# Tuning an antibody Fv against an HK97 gp10 family phage protein

The target is an HK97 gp10 family protein from an uncultured Caudovirales phage: MANDITMNVNIKNTISSSLAKIQKKLDALPKEAFNEFVKETPIRSGNARRNTKLVGDEIRANYPYAKRLDEGYSQQSPDGMVKPTEAFLQKRMKQILRGK

The starting binder is an antibody Fv: VH: EVQLQQSGPELVQPGASVKISCKTSGYTLTNPYMHWVKQSHGKSLEWIGGIYVGNGKPSYKQSFKDKATLTVDKSSSTAYMELNSLTSEDSAVYYCATLKTGYWGQGTLVTVSA VL: DILLTQSPAILSVSPGERVSFSCRASQSVSSYLHWFQQRINGSPRLLIEYASNLASGIPSRFSGSGSGTDFTLTINSVESEDIADYYCQQRRQFPITFGSGTKLEIK

A model of the two together, with the target as the first chain:
Amino acid sequence: MANDITMNVNIKNTISSSLAKIQKKLDALPKEAFNEFVKETPIRSGNARRNTKLVGDEIRANYPYAKRLDEGYSQQSPDGMVKPTEAFLQKRMKQILRGK
Amino acid sequence: EVQLQQSGPELVQPGASVKISCKTSGYTLTNPYMHWVKQSHGKSLEWIGGIYVGNGKPSYKQSFKDKATLTVDKSSSTAYMELNSLTSEDSAVYYCATLKTGYWGQGTLVTVSA
Amino acid sequence: DILLTQSPAILSVSPGERVSFSCRASQSVSSYLHWFQQRINGSPRLLIEYASNLASGIPSRFSGSGSGTDFTLTINSVESEDIADYYCQQRRQFPITFGSGTKLEIK
Repeated sequence: MANDITMNVNIKNTISSSLAKIQKKLDALPKEAFNEFVKETPIRSGNARRNTKLVGDEIRANYPYAKRLDEGYSQQSPDGMVKPTEAFLQKRMKQILRGK
Repeated sequence: EVQLQQSGPELVQPGASVKISCKTSGYTLTNPYMHWVKQSHGKSLEWIGGIYVGNGKPSYKQSFKDKATLTVDKSSSTAYMELNSLTSEDSAVYYCATLKTGYWGQGTLVTVSA
Repeated sequence: DILLTQSPAILSVSPGERVSFSCRASQSVSSYLHWFQQRINGSPRLLIEYASNLASGIPSRFSGSGSGTDFTLTINSVESEDIADYYCQQRRQFPITFGSGTKLEIK
């Protein structure tokens, strides 16, 4: 628990227009973020990927060394998992709001 | 506000060693990996290595493995880099930085004179 | 090691012009390419992270694009305060590496 990390994917965009396609893409963002987070999780720790779960809008990395990996300890992931996933989300949100 | 304050300039003779300090204030534990970067005389930046503050484990670029020694004193929030067996090739400005969050020290000029 | 090649070495432009800086990686860095500004006597300052994400406090005239091996930093309308050296950096893997820099001059 103390060395676990939790990333909250909080999307609070209320669409007042008839743009249902945009809302559908926004609803998919937690799963897209989860996939990116798992992709950024170092491979040599198969346990790390198996113990990463999406629960609602929350990505949970439930293993003892998650904090250390996120802090750049692994040679394969200098920036860890959270920051690259946030950067991905920023780009995806812009794309979606532009109709992509 | 996060600040990285480095020790002052060093003028040293060839063969000597220097130890540069980097004291953090306002620093959060959200990025506990301290990096060191060399900038030679109007030239590009070169990563020397970094240190995970949590357990003091350093990592080095291969070319600096026998040149630099990275340590950290958590109680004083200070990271250190020692450069040994100095030559004129080591004359440069040296930075400490939290590269993930973009905070940099002011730089420490090391001049190795004949 | 991932080599970052910046071109050109010097850009000389007039105020208000659009300018672009190039950075090419020797192998894919995905989107893990970042841009820094260094003014004379200053420390590097983060401009763009992850290829296209504008850092906090950076004017919107700065933008970035690219992925894989080819990346571009753009200043839409150059101002006198933009006189500086510009560096790209990859953090896809250790060792972290930087480009050789491009100096921006104002005519």

The prefixes H: and L: mark the binder's heavy and light chains, and unprefixed residues belong to the target. Numbering is sequential along each chain.

The site combines helical residues, including Glu40, Asp70, Glu71, Lys83 and Lys91, with a loop spanning Gly72 to Asp79. Initially, the heavy chain sits mainly around Glu71 and Tyr73, while the light chain covers Glu40 and the helix from Lys83 to Lys91. Both reach Gln75 and Asp79.

All structures and binding effects described here are computed predictions rather than laboratory measurements. Each variant makes one swap in the parent, the best design so far.

## 1. H:Asn55 to His

The H:Asn55 to His variant is predicted to bind about as well as the parent. This CDR-H2 position trades a hydrogen bond to Tyr73 for packing against Arg68. Elsewhere, L:Arg92 gains a bond to the Gln76 backbone, while H:Tyr33 leaves Gly72 and H:Ser59 releases Gln75. The changes may cancel, and asparagine stays.

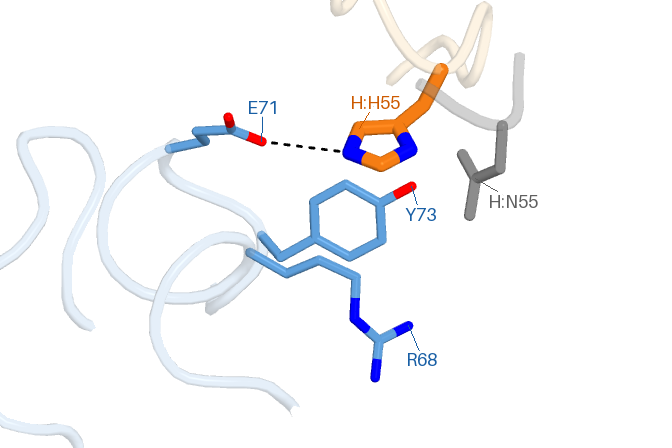
H:Asn55 (gray) to His (orange), with target residues Arg68, Glu71 and Tyr73 in blue. The close-ups each come from a single predicted structure, whose polar contacts are dashed; some don't hold up in repeat predictions, and the text doesn't count them.

## 2. L:Arg92 to Met

In the model, L:Arg92 to Met appears neutral. Either side chain only grazes Gln76 and Pro78 from CDR-L3, so removing the charge probably sacrifices little. The parent is retained.

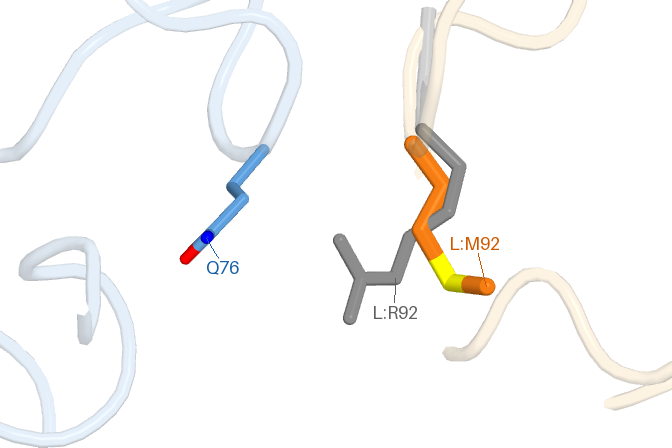
L:Arg92 to Met, beside Gln76.

## 3. L:Phe94 to Val

The prediction for L:Phe94 to Val is probably no real difference in affinity. The smaller CDR-L3 residue loses Pro78 but still rests against Gln75, and their backbones now share a hydrogen bond that may compensate. Phenylalanine stays.

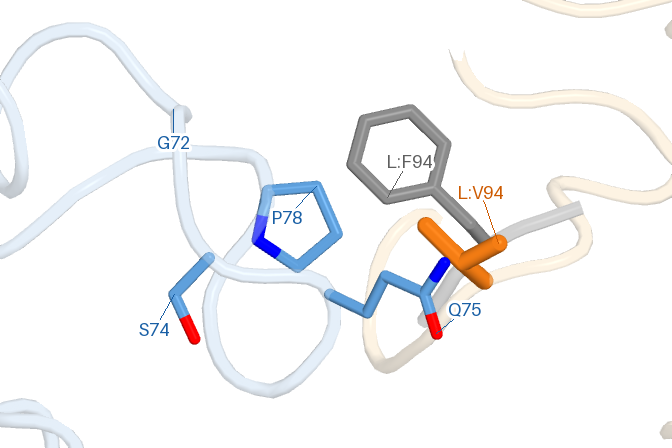
L:Phe94 to Val, with Gly72, Ser74, Gln75 and Pro78.

## 4. L:Tyr50 to Leu

Grafting L:Tyr50 to Leu onto the parent loosens its predicted grip. The CDR-L2 tyrosine lies against Lys83, Pro84 and Ala87, hydrogen bonds to Asp79, and bonds through its backbone to Lys91. Leucine cannot be placed reliably, so it is only an inference that the missing ring and hydroxyl are responsible. The swap is dropped.

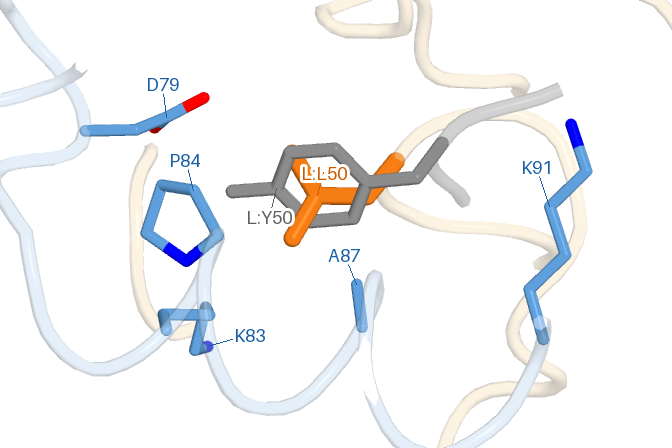
L:Tyr50 to Leu, with Asp79, Lys83, Pro84, Ala87 and Lys91.

## 5. L:Arg91 to Lys

Should the binder carry L:Arg91 to Lys, its affinity is expected to fall. This CDR-L3 arginine presses against Asp79 and forms a salt bridge with it, whereas lysine's placement is uncertain. Charge alone seems insufficient, perhaps because arginine's broad guanidinium group meets a carboxylate more readily. Arginine stays.

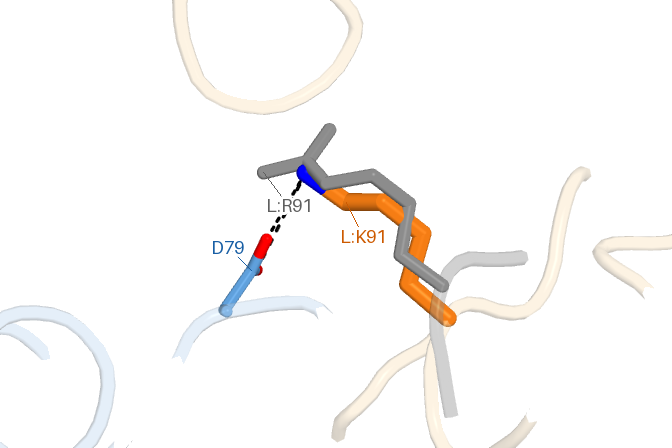
L:Arg91 to Lys, beside Asp79.

## 6. L:Tyr50 to Ile

The L:Tyr50 to Ile variant is predicted to bind far worse, and no dependable geometry emerges for it. Like leucine, isoleucine offers neither a hydroxyl for Asp79 nor a flat ring for the helix, which suggests that hydrophobicity alone is inadequate. The parent stands.

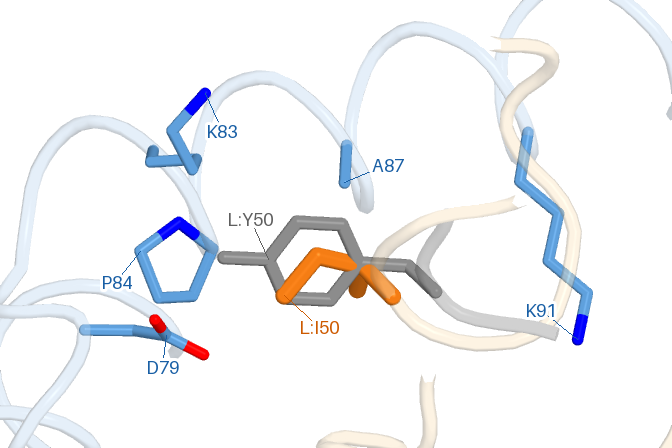
L:Tyr50 to Ile, with Asp79, Lys83, Pro84, Ala87 and Lys91.

## 7. H:Lys100 to Phe

In the model, H:Lys100 to Phe appears to compromise binding severely. The CDR-H3 lysine donates hydrogen bonds to the backbones of Asp70 and Asp79, lies along Asp79 and Lys83, and bonds to Lys83 through its own backbone. Phenylalanine's side chain has no donor, which may matter, but its position is too uncertain to establish a cause. Lysine stays.

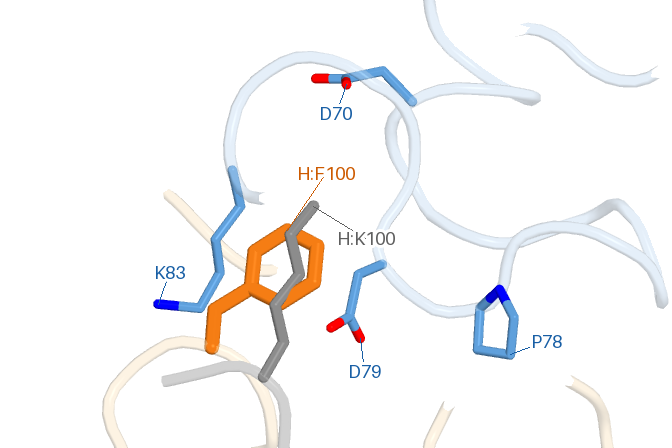
H:Lys100 to Phe, with Asp70, Pro78, Asp79 and Lys83.

## 8. L:Phe94 to Tyr

For L:Phe94 to Tyr, computed affinity is probably little changed. Tyrosine keeps the Gln75 and Pro78 packing, touches Ser74, and adds hydrogen bonds to the backbones of Gly72 and Gln75, while H:Ser59 loses its bond to Gln75. The added contacts bring no clear benefit, and the parent stands.

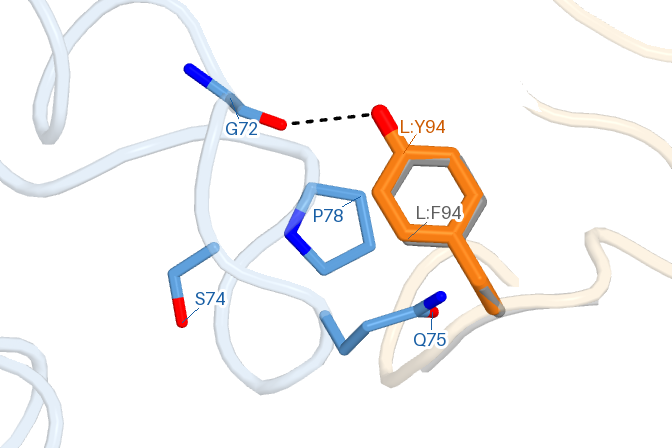
L:Phe94 to Tyr, with Gly72, Ser74, Gln75 and Pro78.

## 9. H:Pro32 to Arg

Introducing H:Pro32 to Arg leaves the modelled grip essentially unchanged. In CDR-H1, packing against Glu71 gives way to a salt bridge, and H:Tyr33 also meets that glutamate. However, the hydrogen bonds from H:Tyr52 to Glu71 and H:Ser59 to Gln75 disappear, possibly offsetting the gain. Proline stays.

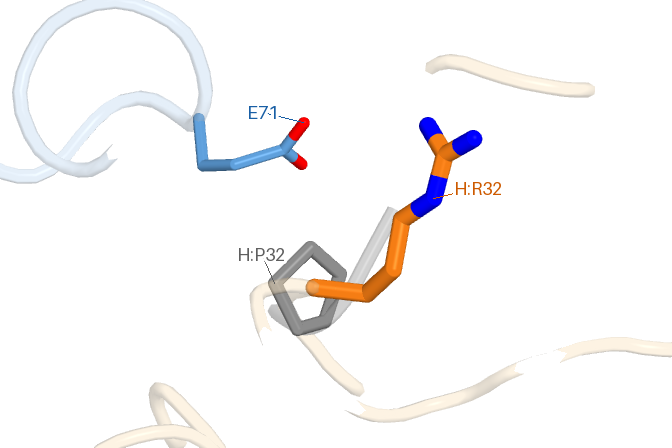
H:Pro32 to Arg, beside Glu71.

## 10. L:Tyr32 to Gly

Should the binder carry L:Tyr32 to Gly, its affinity is expected to hold steady. The CDR-L1 tyrosine hydrogen bonds to Glu40 and leans on Glu40 and Pro84, while glycine makes no lasting contact. The ring apparently contributes little overall, but the swap is not kept.

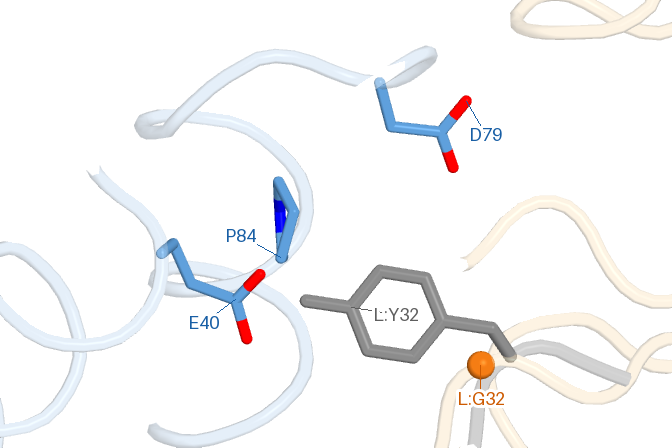
L:Tyr32 to Gly, with Glu40, Asp79 and Pro84.

## 11. L:Tyr32 to Lys

The L:Tyr32 to Lys variant is predicted to bind better. A salt bridge with Glu40 replaces tyrosine's hydrogen bond and packing. Since removing the ring was neutral, the gain probably comes from pairing opposite charges. This variant becomes the parent.

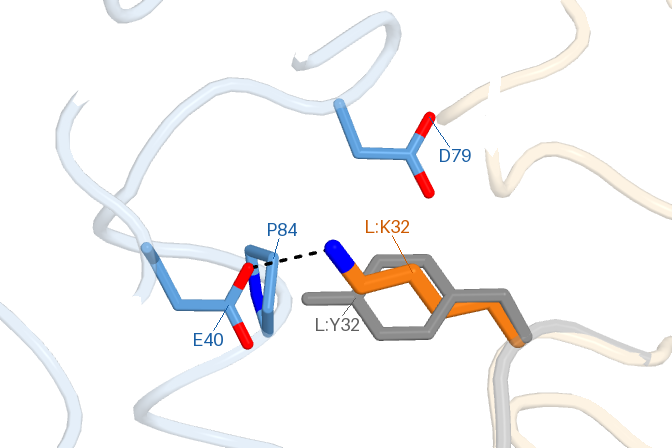
L:Tyr32 to Lys, with Glu40, Asp79 and Pro84.

## 12. H:Tyr52 to His

In the model, H:Tyr52 to His appears to boost binding. The smaller CDR-H2 ring keeps the hydrogen bond to Glu71 but no longer packs against Arg68, Glu71 or Tyr73. H:Asn55 and H:Lys57 also release Tyr73, H:Tyr33 shifts from Gly72 to Glu71, and L:Arg92 bonds to the Gln76 backbone. With so much lost, the contacts do not readily explain the gain. Histidine joins L:Lys32 in the new parent.

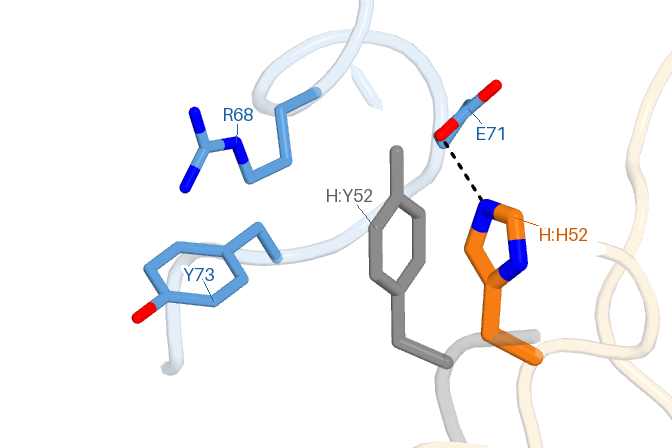
H:Tyr52 to His, with Arg68, Glu71 and Tyr73.

## 13. L:Phe94 to Trp

The prediction for L:Phe94 to Trp is a gain in affinity. In this parent, phenylalanine already lies against Gln75 and Pro78 and pairs its backbone with that of Gln75. Tryptophan preserves these contacts, bonds to the Gly72 backbone, and adds a bond from its own backbone to Gln75.

Tyrosine also reached Gly72, without benefit in an earlier parent, so that bond is unlikely to be the whole explanation. The larger indole may fit the loop better. The swap is carried forward.

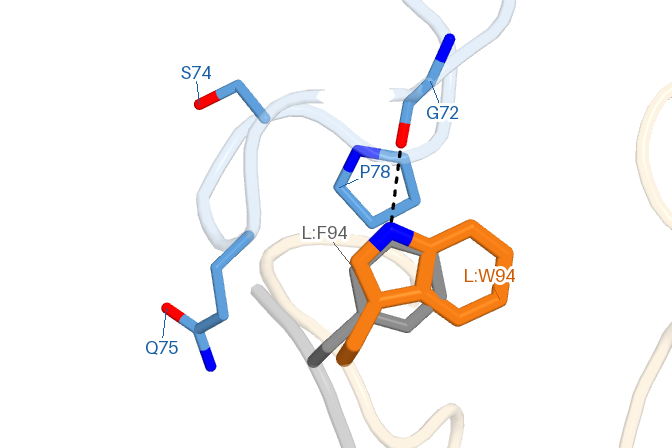
L:Phe94 to Trp, with Gly72, Ser74, Gln75 and Pro78.

## 14. H:Lys100 to Tyr

Grafting H:Lys100 to Tyr onto the parent leaves its predicted grip about the same. Tyrosine loses lysine's hydrogen bonds but still rests on Asp79 and Lys83, and L:Gln93 gains contact with Gln76. Those bonds therefore seem dispensable here. The contrast with phenylalanine could reflect the hydroxyl or the changed parent, and the contacts do not settle which. Lysine stays.

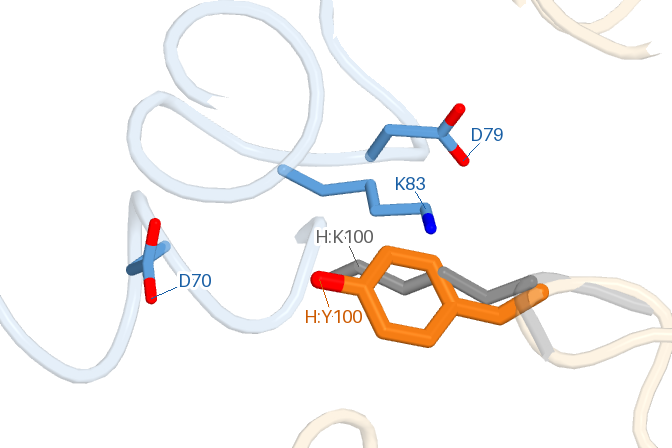
H:Lys100 to Tyr, with Asp70, Asp79 and Lys83.

## 15. L:Val29 to Ile

With L:Val29 to Ile, affinity is expected to hold steady. Neither residue consistently reaches the target from this CDR-L1 position, so the extra carbon probably has little to act on. Valine stays.

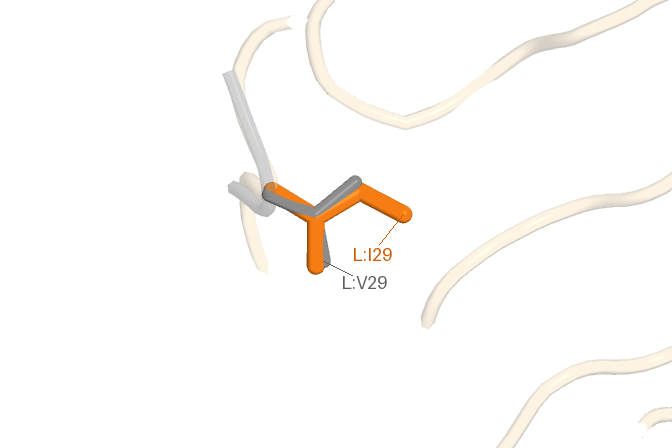
A close view of L:Val29 to Ile.

## 16. L:Tyr50 to Ser

The L:Tyr50 to Ser variant is predicted to bind worse. The Asp79 hydrogen bond and the packing against Lys83, Pro84 and Ala87 vanish. Serine's backbone bonds to Lys91 and L:Lys32 meets Pro84, apparently without making up the loss. A hydroxyl on so short a side chain seems unable to replace tyrosine, which is retained.

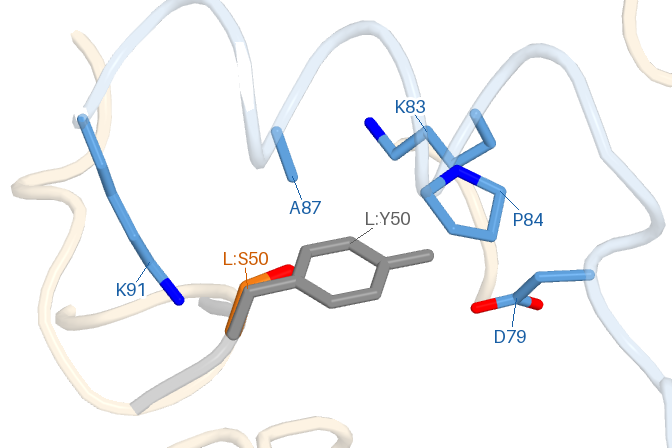
L:Tyr50 to Ser, with Asp79, Lys83, Pro84, Ala87 and Lys91.

## The resulting design

The best design combines L:Tyr32 to Lys, H:Tyr52 to His and L:Phe94 to Trp: VH: EVQLQQSGPELVQPGASVKISCKTSGYTLTNPYMHWVKQSHGKSLEWIGGIHVGNGKPSYKQSFKDKATLTVDKSSSTAYMELNSLTSEDSAVYYCATLKTGYWGQGTLVTVSA VL: DILLTQSPAILSVSPGERVSFSCRASQSVSSKLHWFQQRINGSPRLLIEYASNLASGIPSRFSGSGSGTDFTLTINSVESEDIADYYCQQRRQWPITFGSGTKLEIK

It is predicted to bind far better than the starting Fv, with moderate confidence in the modelled interface.

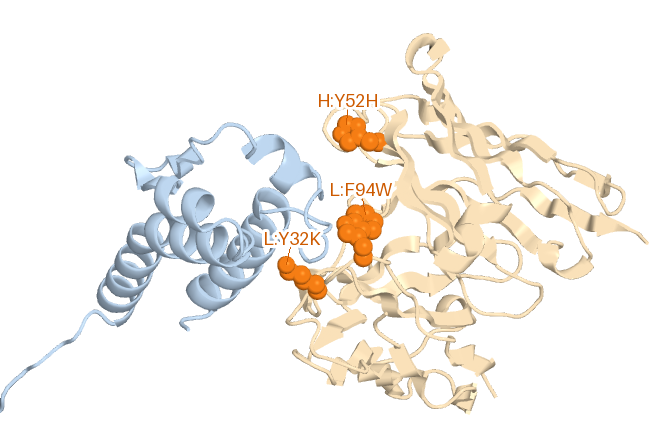
The final complex, with the target pale blue, the binder pale orange and the changed side chains as orange spheres.

## What the target asks of a binder

The predictions favor keeping L:Tyr50, whose ring covers the helix around Pro84 while its hydroxyl reaches Asp79, and L:Arg91, which pairs with the same aspartate. Around these they favor a positive L:Lys32 opposite Glu40, a compact, polar H:His52 beside Glu71, and a large aromatic donor, L:Trp94, against the loop from Gly72 to Pro78. H:Lys100 suits the space beside Asp79 and Lys83, although tyrosine is tolerated there in the final design.

The swaps to avoid, by the same predictions, are L:Tyr50 to aliphatic or small residues, L:Arg91 to Lys and, at least in the starting design, H:Lys100 to Phe.